Biochemist: The target is an AMP-binding enzyme from Erwinia amylovora: RNDDQVKIRGFRIEPGEIAACLGEHPEVREAAVIARTQHGEPQLLAYVVTQQPLEDLASVLRTFLADRLPAYMIPAAYIALAQLPLTANGKLDRRALPEPDDSAFARSAFEA

The starting nanobody, numbered sequentially along its chain, is: QVQLQESGGGLVQAGGSLRLSCAASGTIDSISIMGWYRQAPGKERELVASITRGGRTYYADSVKGRFTISRDNAKNTVYLQMNSLKPEDTAVYYCAVIGILSGLTFRNSRYWGQGTQVTVSS

Predicted starting complex, target first:
Amino acid sequence: RNDDQVKIRGFRIEPGEIAACLGEHPEVREAAVIARTQHGEPQLLAYVVTQQPLEDLASVLRTFLADRLPAYMIPAAYIALAQLPLTANGKLDRRALPEPDDSAFARSAFEA
Amino acid sequence: QVQLQESGGGLVQAGGSLRLSCAASGTIDSISIMGWYRQAPGKERELVASITRGGRTYYADSVKGRFTISRDNAKNTVYLQMNSLKPEDTAVYYCAVIGILSGLTFRNSRYWGQGTQVTVSS
């Protein structure tokens, strides 16, 4: 059963595997990854709880994952939370997850 | 709940080898990161090596090149091969769960074995 599995550009992706890889980072205490439609396209969003606030969170974690995962598994956005929201059943409460703002995305210097 | 059972400790001469094993039982499908810690008398417990379900490893600088961690996911067992042992490796070695994955969420979570003594004589 793969009701947590998502498809992006024809690839079947297990978001839990991305979350586990994020957890290898020494600053990451908790992580969850979901797919959410942004501007008409499904995108991977990472929500993390860190040991301490990380400056430039998106760039730090994207670089960390790029050495470990293929490009199609790299989340587009990274959002820091004080805690991951859970339902009464202990599952991730996706409705309580905030939408990313512009700072959650890694910026390209060439887009200016 | 996760239960951890270590084995393989003992007494060995400097330069010798030992292989530690740790079998996990209980809610084992959620275990993402396992590892070995050690604690010498009068010192803090320190991470020696860790391994993810996917096989990615970490080693403390003091053991790099001498210790190898490995994992058999089918048996939910982690191993620590310790070669070229030195007296300063003498410690109680603890198997640990370091992180769990529950559905979409990863969490740091610490479960400890009871420990196994490794003594390296000079």
């Amino acid at each position: 059963r793969n009701d947590d599995q998502v498809k992006i550009r024809g690839f079947r992706i297990e978001p839990g595997e991305i979350a586990a890889c994020l957890g290898e980072h020494p600053e990451v205490r908790e992580a969850a990854v979901i797919a959410r439609t942004q501007h008409g396209e499904p995108q991977l969003l990472a929500y993390v709880v860190t040991q301490q606030p990380l400056e430039d969170l998106a760039s730090v974690l994207r670089t960390f994952l790029a050495d470990r995962l293929p490009a199609y598994m790299i989340p587009a956005a990274y959002i820091a939370l004080a805690q991951l929201p859970l339902t009464a059943n202990g599952k991730l409460d996706r409705r309580a997850l905030p939408e990313p703002d512009d700072s959650a995305f890694a910026r390209s210097a060439f887009e200016a | 709940q996760v239960q951890l059972q270590e084995s393989g400790g003992g007494l060995v001469q400097a330069g010798g080898s030992l292989r530690l094993s740790c079998a996990a039982s209980g809610t084992i499908d959620s275990i993402s990161i396992m590892g070995w810690y050690r604690q010498a008398p009068g010192k803090e417990r320190e991470l020696v090596a860790s391994i993810t379900r996917g096989g990615r490893t970490y080693y403390a600088d003091s053991v790099k090149g001498r210790f190898t961690i490995s994992r058999d996911n089918a048996k939910n067992t982690v191993y620590l091969q310790m070669n070229s042992l030195k007296p300063e490796d003498t410690a109680v070695y603890y198997c640990a769960v370091i992180g769990i994955l529950s559905g979409l969420t990863f969490r740091n979570s610490r479960y400890w074995g009871q420990g196994t003594q490794v003594t390296v004589s000079s």

Structural biologist: All structures and effects here come from computation, not from experiment.

Biochemist: In the nanobody, I33A+L101V+N108E changes CDR1's Ile33, against target Glu24, and CDR3's Leu101 and Asn108, against target Gly16 and Arg29. Does this variant retain less affinity?

Structural biologist: Yes, it is predicted to retain less. Val101 adds target Ala20 and Glu108 forms a salt bridge with Arg29, but Ala33 and binder Arg56 both lose their hold on Glu24. Those losses may outweigh the gains.

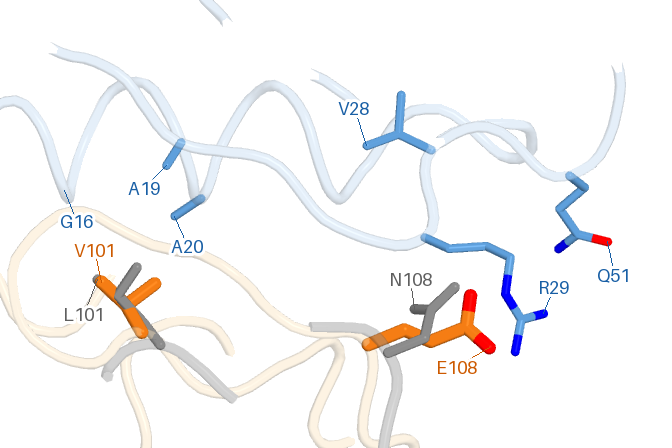
N108E and L101V near target Gly16, Ala20 and Arg29, with old side chains gray, new ones orange and target residues blue. Here and below, any dashes link polar atoms that lie close in one sampled model; some don't hold up in repeat predictions, and the text doesn't count them.

Biochemist: In CDR3, Leu104 contacts target Asp4, Pro15 and Leu92, and Arg107 contacts target Glu30. Could L104E+R107H weaken the interaction?

Structural biologist: Yes, it likely does, and no reliable pose emerges. Glutamate may suit that partly greasy, partly acidic patch poorly, though either mutation could be responsible.

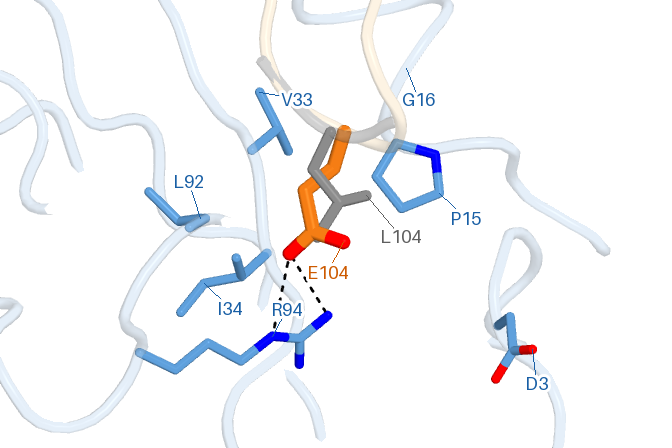
L104E near target Pro15 and Leu92.

Biochemist: CDR3's Gly103 only grazes target Asp4 and Gly16. Is G103F likely to reinforce the interaction?

Structural biologist: No, it is predicted to undermine it severely. The placement becomes uncertain; perhaps the loop cannot accommodate a large ring.

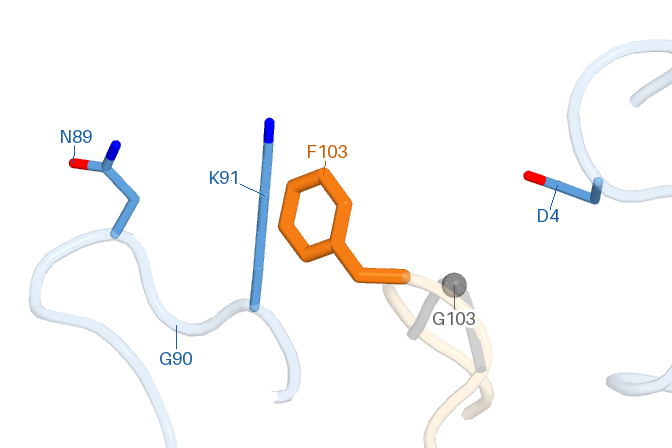
G103F near target Asp4 and Lys91.

Biochemist: CDR2's Arg56 forms a salt bridge with target Glu24 and lies against the like-charged Arg68. Is R56K a gain-of-binding variant?

Structural biologist: No, it loses predicted binding. Lysine keeps the bridge and the nearby positive charge but not the packing on Arg68, which arginine's flat end may provide better.

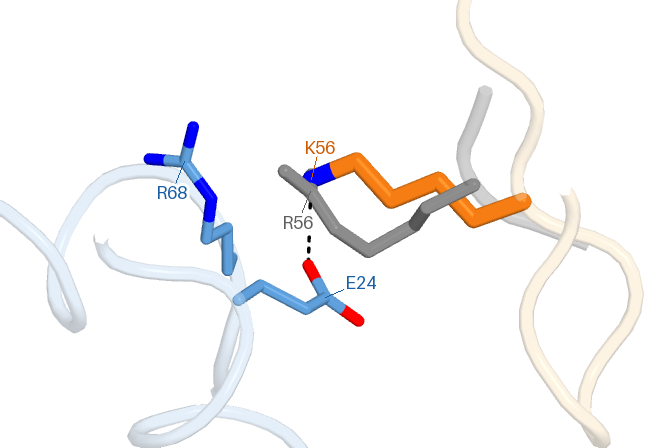
R56K with target Glu24 and Arg68.

Biochemist: Does G103N, at that lightly touching glycine, raise, lower or preserve binding?

Structural biologist: It lowers predicted binding sharply, leaving no dependable pose. Even a modest neutral side chain may cost more than it contributes here.

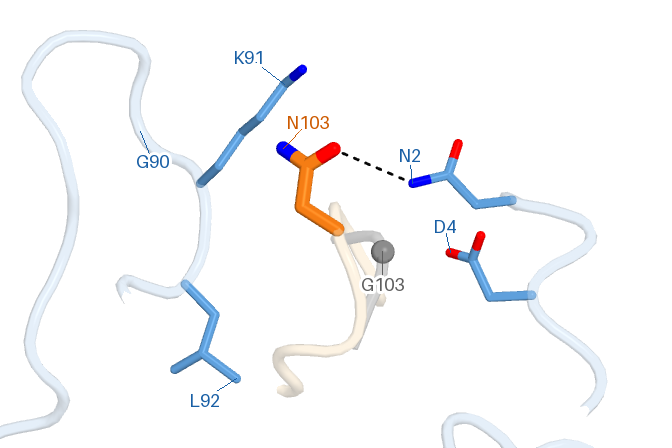
G103N near target Asp4, Lys91 and Leu92.

Biochemist: CDR1's Ser32 brushes target Ala20, and CDR2's Gly54 has no stable contact. After S32I+G54R, how well does the nanobody bind?

Structural biologist: Probably better than before, so this becomes the parent sequence. Ile32 packs on Ala20, while Arg54 skims target Cys21, Glu24, Arg68 and Leu69. Binder Arg53 gains a salt bridge to Glu17 as Arg56 loses its own to Glu24. Covering the helix's small alanine plausibly helps, but neither mutation is tested alone.

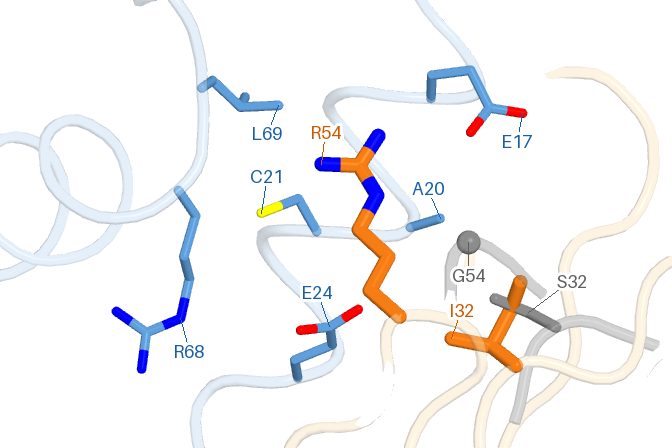
S32I and G54R near target Ala20, Cys21 and Glu24.

Biochemist: G99R+F106Y+R110S is all in CDR3. Gly99 and Arg110 lack steady contacts; Phe106 touches target Ala19, Ala20, Gly23, Arg29 and Glu30, and bonds backbone to backbone with Ala31. Is less affinity retained?

Structural biologist: No, the prediction is for more, and all three carry forward. Tyr106 keeps the backbone bond and trades the Ala19 and Ala20 contacts for Val28; Arg99 and Ser110 make no lasting contact. The pose shifts, setting binder Ile33 against Ala20, Cys21 and Glu24, while Arg53 loses its bridge. That reseating may explain the gain.

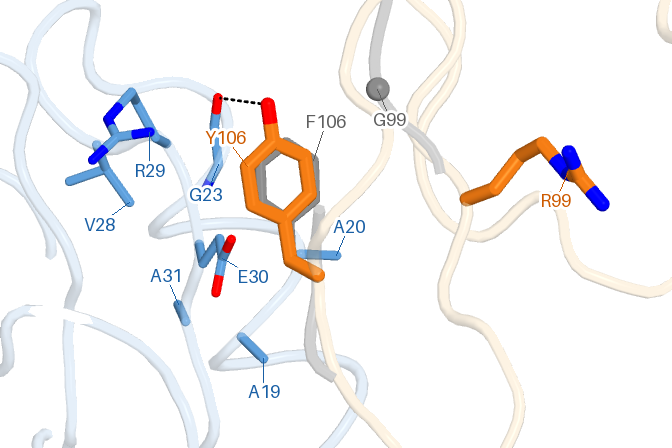
F106Y and G99R, with target Gly23, Val28 and Ala31.

Biochemist: CDR2's Thr52 now hydrogen-bonds to target Glu17, and Arg107 rests on target Glu30 and Leu84. Could T52E+R107K weaken the interaction?

Structural biologist: Yes, probably by a lot, and the model finds no convincing pose. Glu52 would face another acid, although the lysine may also contribute.

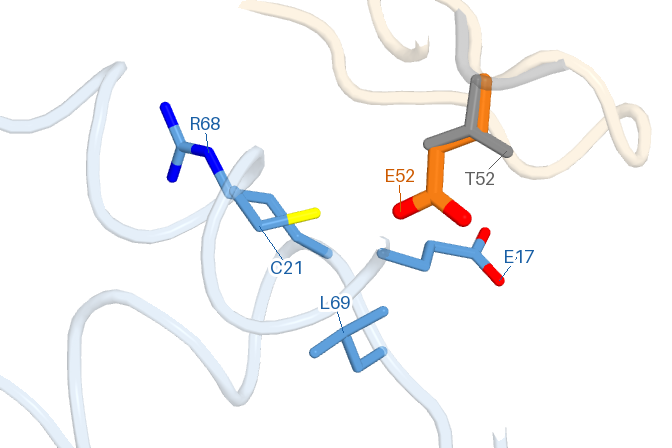
T52E overlaid on the parent's pose, near target Glu17 and Arg68.

Biochemist: Tyr106 lies across target Gly23 and Val28 through Glu30, with its backbone bond to Ala31. Is Y106W likely to reinforce binding?

Structural biologist: No, it likely undermines it. Tryptophan loses the backbone bond and Glu30, and binder Leu104 leaves Asp4. The larger ring may displace the loop.

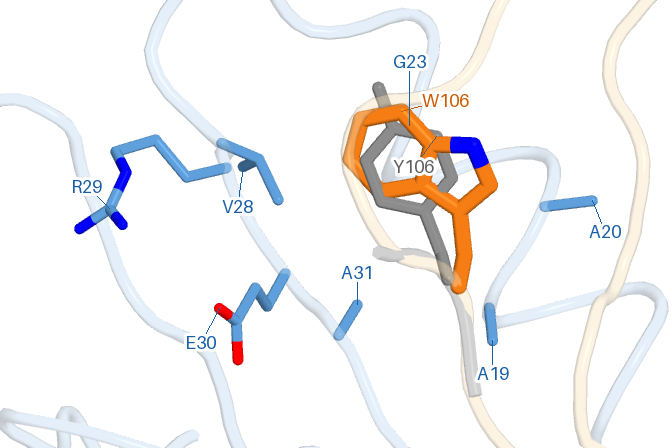
Y106W near target Gly23, Val28 and Ala31.

Biochemist: T52S+R107E again changes the partners of target Glu17 and Glu30. Should it count as gaining binding?

Structural biologist: No, the predicted loss is large. The pose moves, Ser52 bonds to Glu24 instead, Glu107 has no stable partner, and binder Ile33 leaves the helix. Repulsion from Glu30 is a plausible contributor.

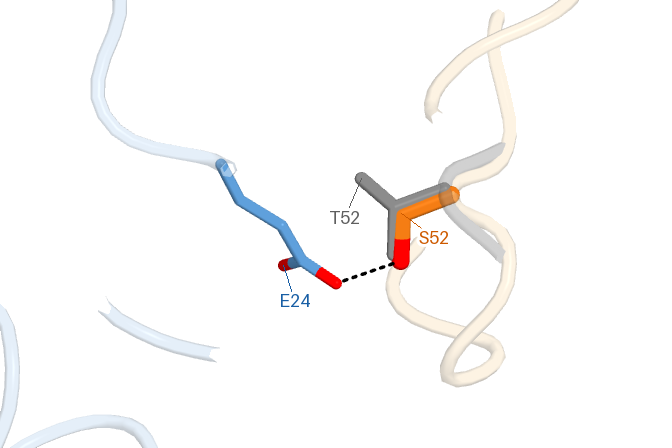
T52S near target Glu24, with the parent overlaid on the variant's pose.

Biochemist: Gly103 has no steady contact in this parent. Does G103D raise, lower or preserve binding?

Structural biologist: It raises predicted binding and joins the parent sequence. Asp103 packs on target Lys91 and Leu92 and hydrogen-bonds to the Leu92 backbone. Binder Ser102 gains a bond to Lys91, and Arg107 one to the Gly90 backbone. Since similarly sized asparagine fares badly, negative charge near Lys91 may matter, though that comparison spans different parents.

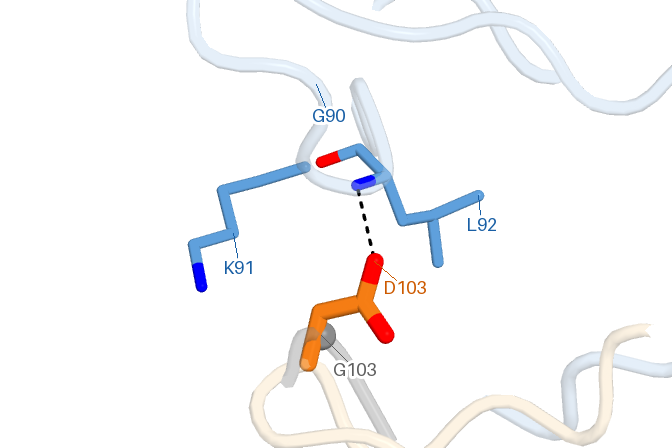
G103D with target Gly90, Lys91 and Leu92.

Biochemist: In CDR3, Ile98 covers target Ala20, Gly23 and Glu24, Ile100 covers Gly16, Ala19 and Ala20, and Tyr106 spans Ala19, Gly23 and Val28 through Ala31. How does I98G+I100G+Y106F bind?

Structural biologist: Probably far less well, with no trustworthy pose. Phenylalanine fits at 106 in earlier designs, so I suspect the glycines, which strip hydrophobic cover from the helix and loosen the loop.

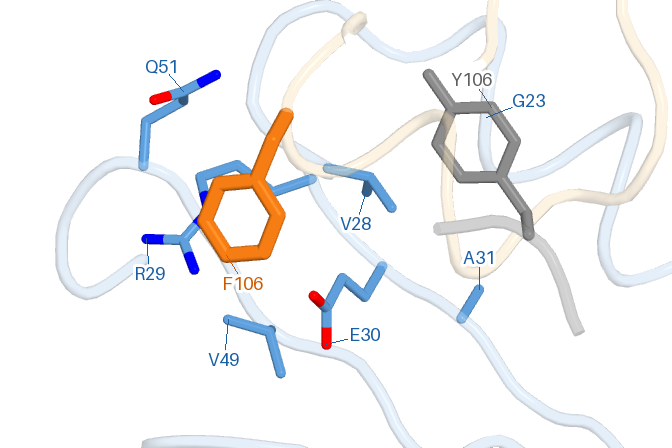
Y106F overlaid on the parent's pose, near target Gly23, Val28 and Glu30.

Biochemist: Arg107 touches target Glu30, Leu84 and the Gly90 backbone. Does R107D retain less affinity?

Structural biologist: Yes, far less is predicted, and the pose is unresolved. Aspartate is probably too short for those contacts and repelled by Glu30.

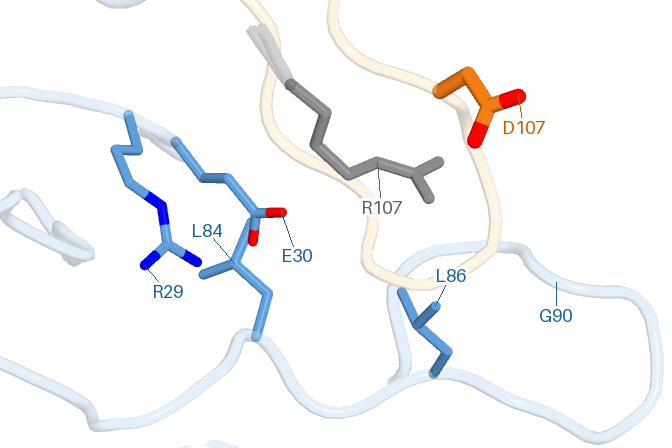
R107D overlaid on the parent's pose, near target Glu30, Leu84 and Gly90.

Biochemist: CDR2's Thr57 makes no consistent target contact. Could T57V weaken the interaction?

Structural biologist: Unlikely; it should stay similar. Valine makes none either, which probably explains the indifference. The parent keeps threonine.

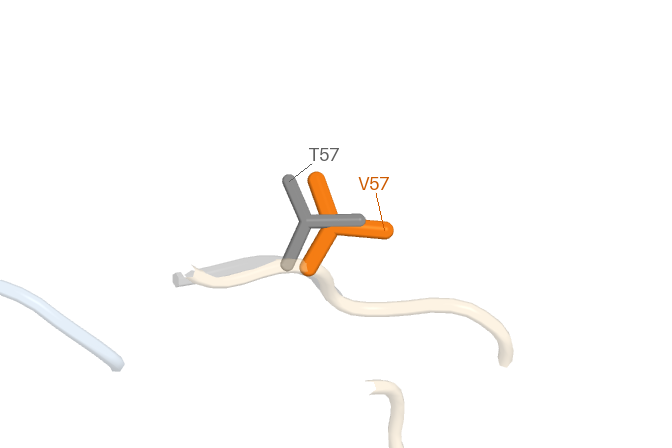
T57V, with no target residue close enough to draw.

Biochemist: CDR2's Ser50 hydrogen-bonds to target Glu24. Is S50L likely to reinforce the interaction?

Structural biologist: No, it likely undermines it badly. Leucine hardly reaches Glu24, binder Ile33 loses that residue too, and Ile98 loses Gly23. Bulk without a hydroxyl seems to disturb the surrounding fit.

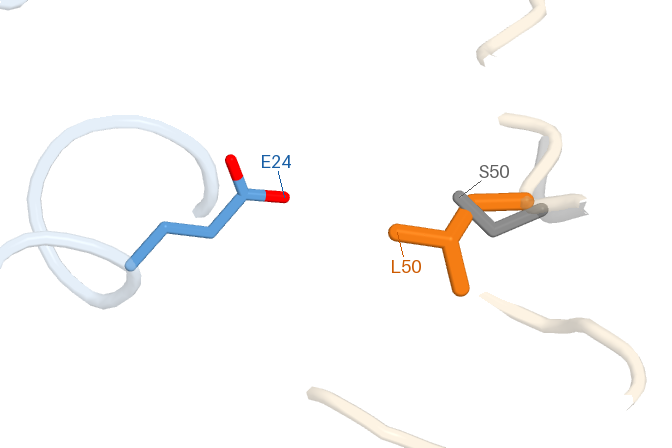
S50L near target Glu24, with the parent overlaid on the variant's pose.

Biochemist: CDR3's Thr105 sits against target Ala32, Leu84 and Leu92, beside Tyr106 and its bond to Ala31. Is T105Y+Y106W a gain-of-binding variant?

Structural biologist: No, it loses much of its predicted binding. Tyr105 takes over Ala19, Gly23 and the Ala31 bond, Trp106 moves to Glu30 and Leu86, and binder Ser102 and Asp103 release Lys91. The loop apparently slips by one residue.

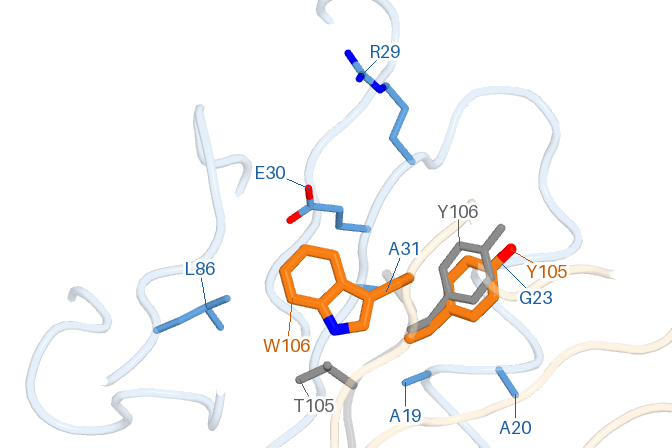
T105Y and Y106W near target Ala19, Ala31 and Leu86.

Biochemist: Which design is best overall?

Structural biologist: The one carrying S32I+G54R+G99R+G103D+F106Y+R110S, predicted to bind far better than the start, with a confidently modelled interface: QVQLQESGGGLVQAGGSLRLSCAASGTIDSIIIMGWYRQAPGKERELVASITRRGRTYYADSVKGRFTISRDNAKNTVYLQMNSLKPEDTAVYYCAVIRILSDLTYRNSSYWGQGTQVTVSS

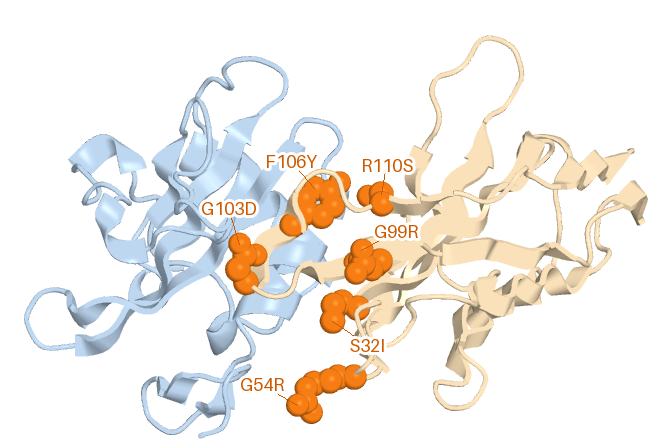
The final complex, with the target pale blue, the nanobody pale orange and changed side chains as orange spheres.

Biochemist: What does this target want from a binder?

Structural biologist: The predictions favor hydrophobic cover over the target helix around Ala20, supplied by binder Ile32, Ile33, Ile98 and Ile100. The neighboring acids suit hydroxyls and arginines: binder Ser50 bonds to Glu24, Thr52 and Arg56 to Glu17, and Arg54 to Glu14.

In CDR3, they favor aspartate at 103 beside target Lys91 and Leu92, leucine at 104, compact threonine at 105, tyrosine at 106 and arginine at 107, with the backbones of 106 and 108 bonded to target Ala31 and Arg29. They disfavor leucine at 50, phenylalanine or asparagine at 103, tryptophan at 106 and acid at 107. Evidence against acids at 52 and 104, glycines at 98 and 100, and tyrosine at 105 comes only from combined mutations.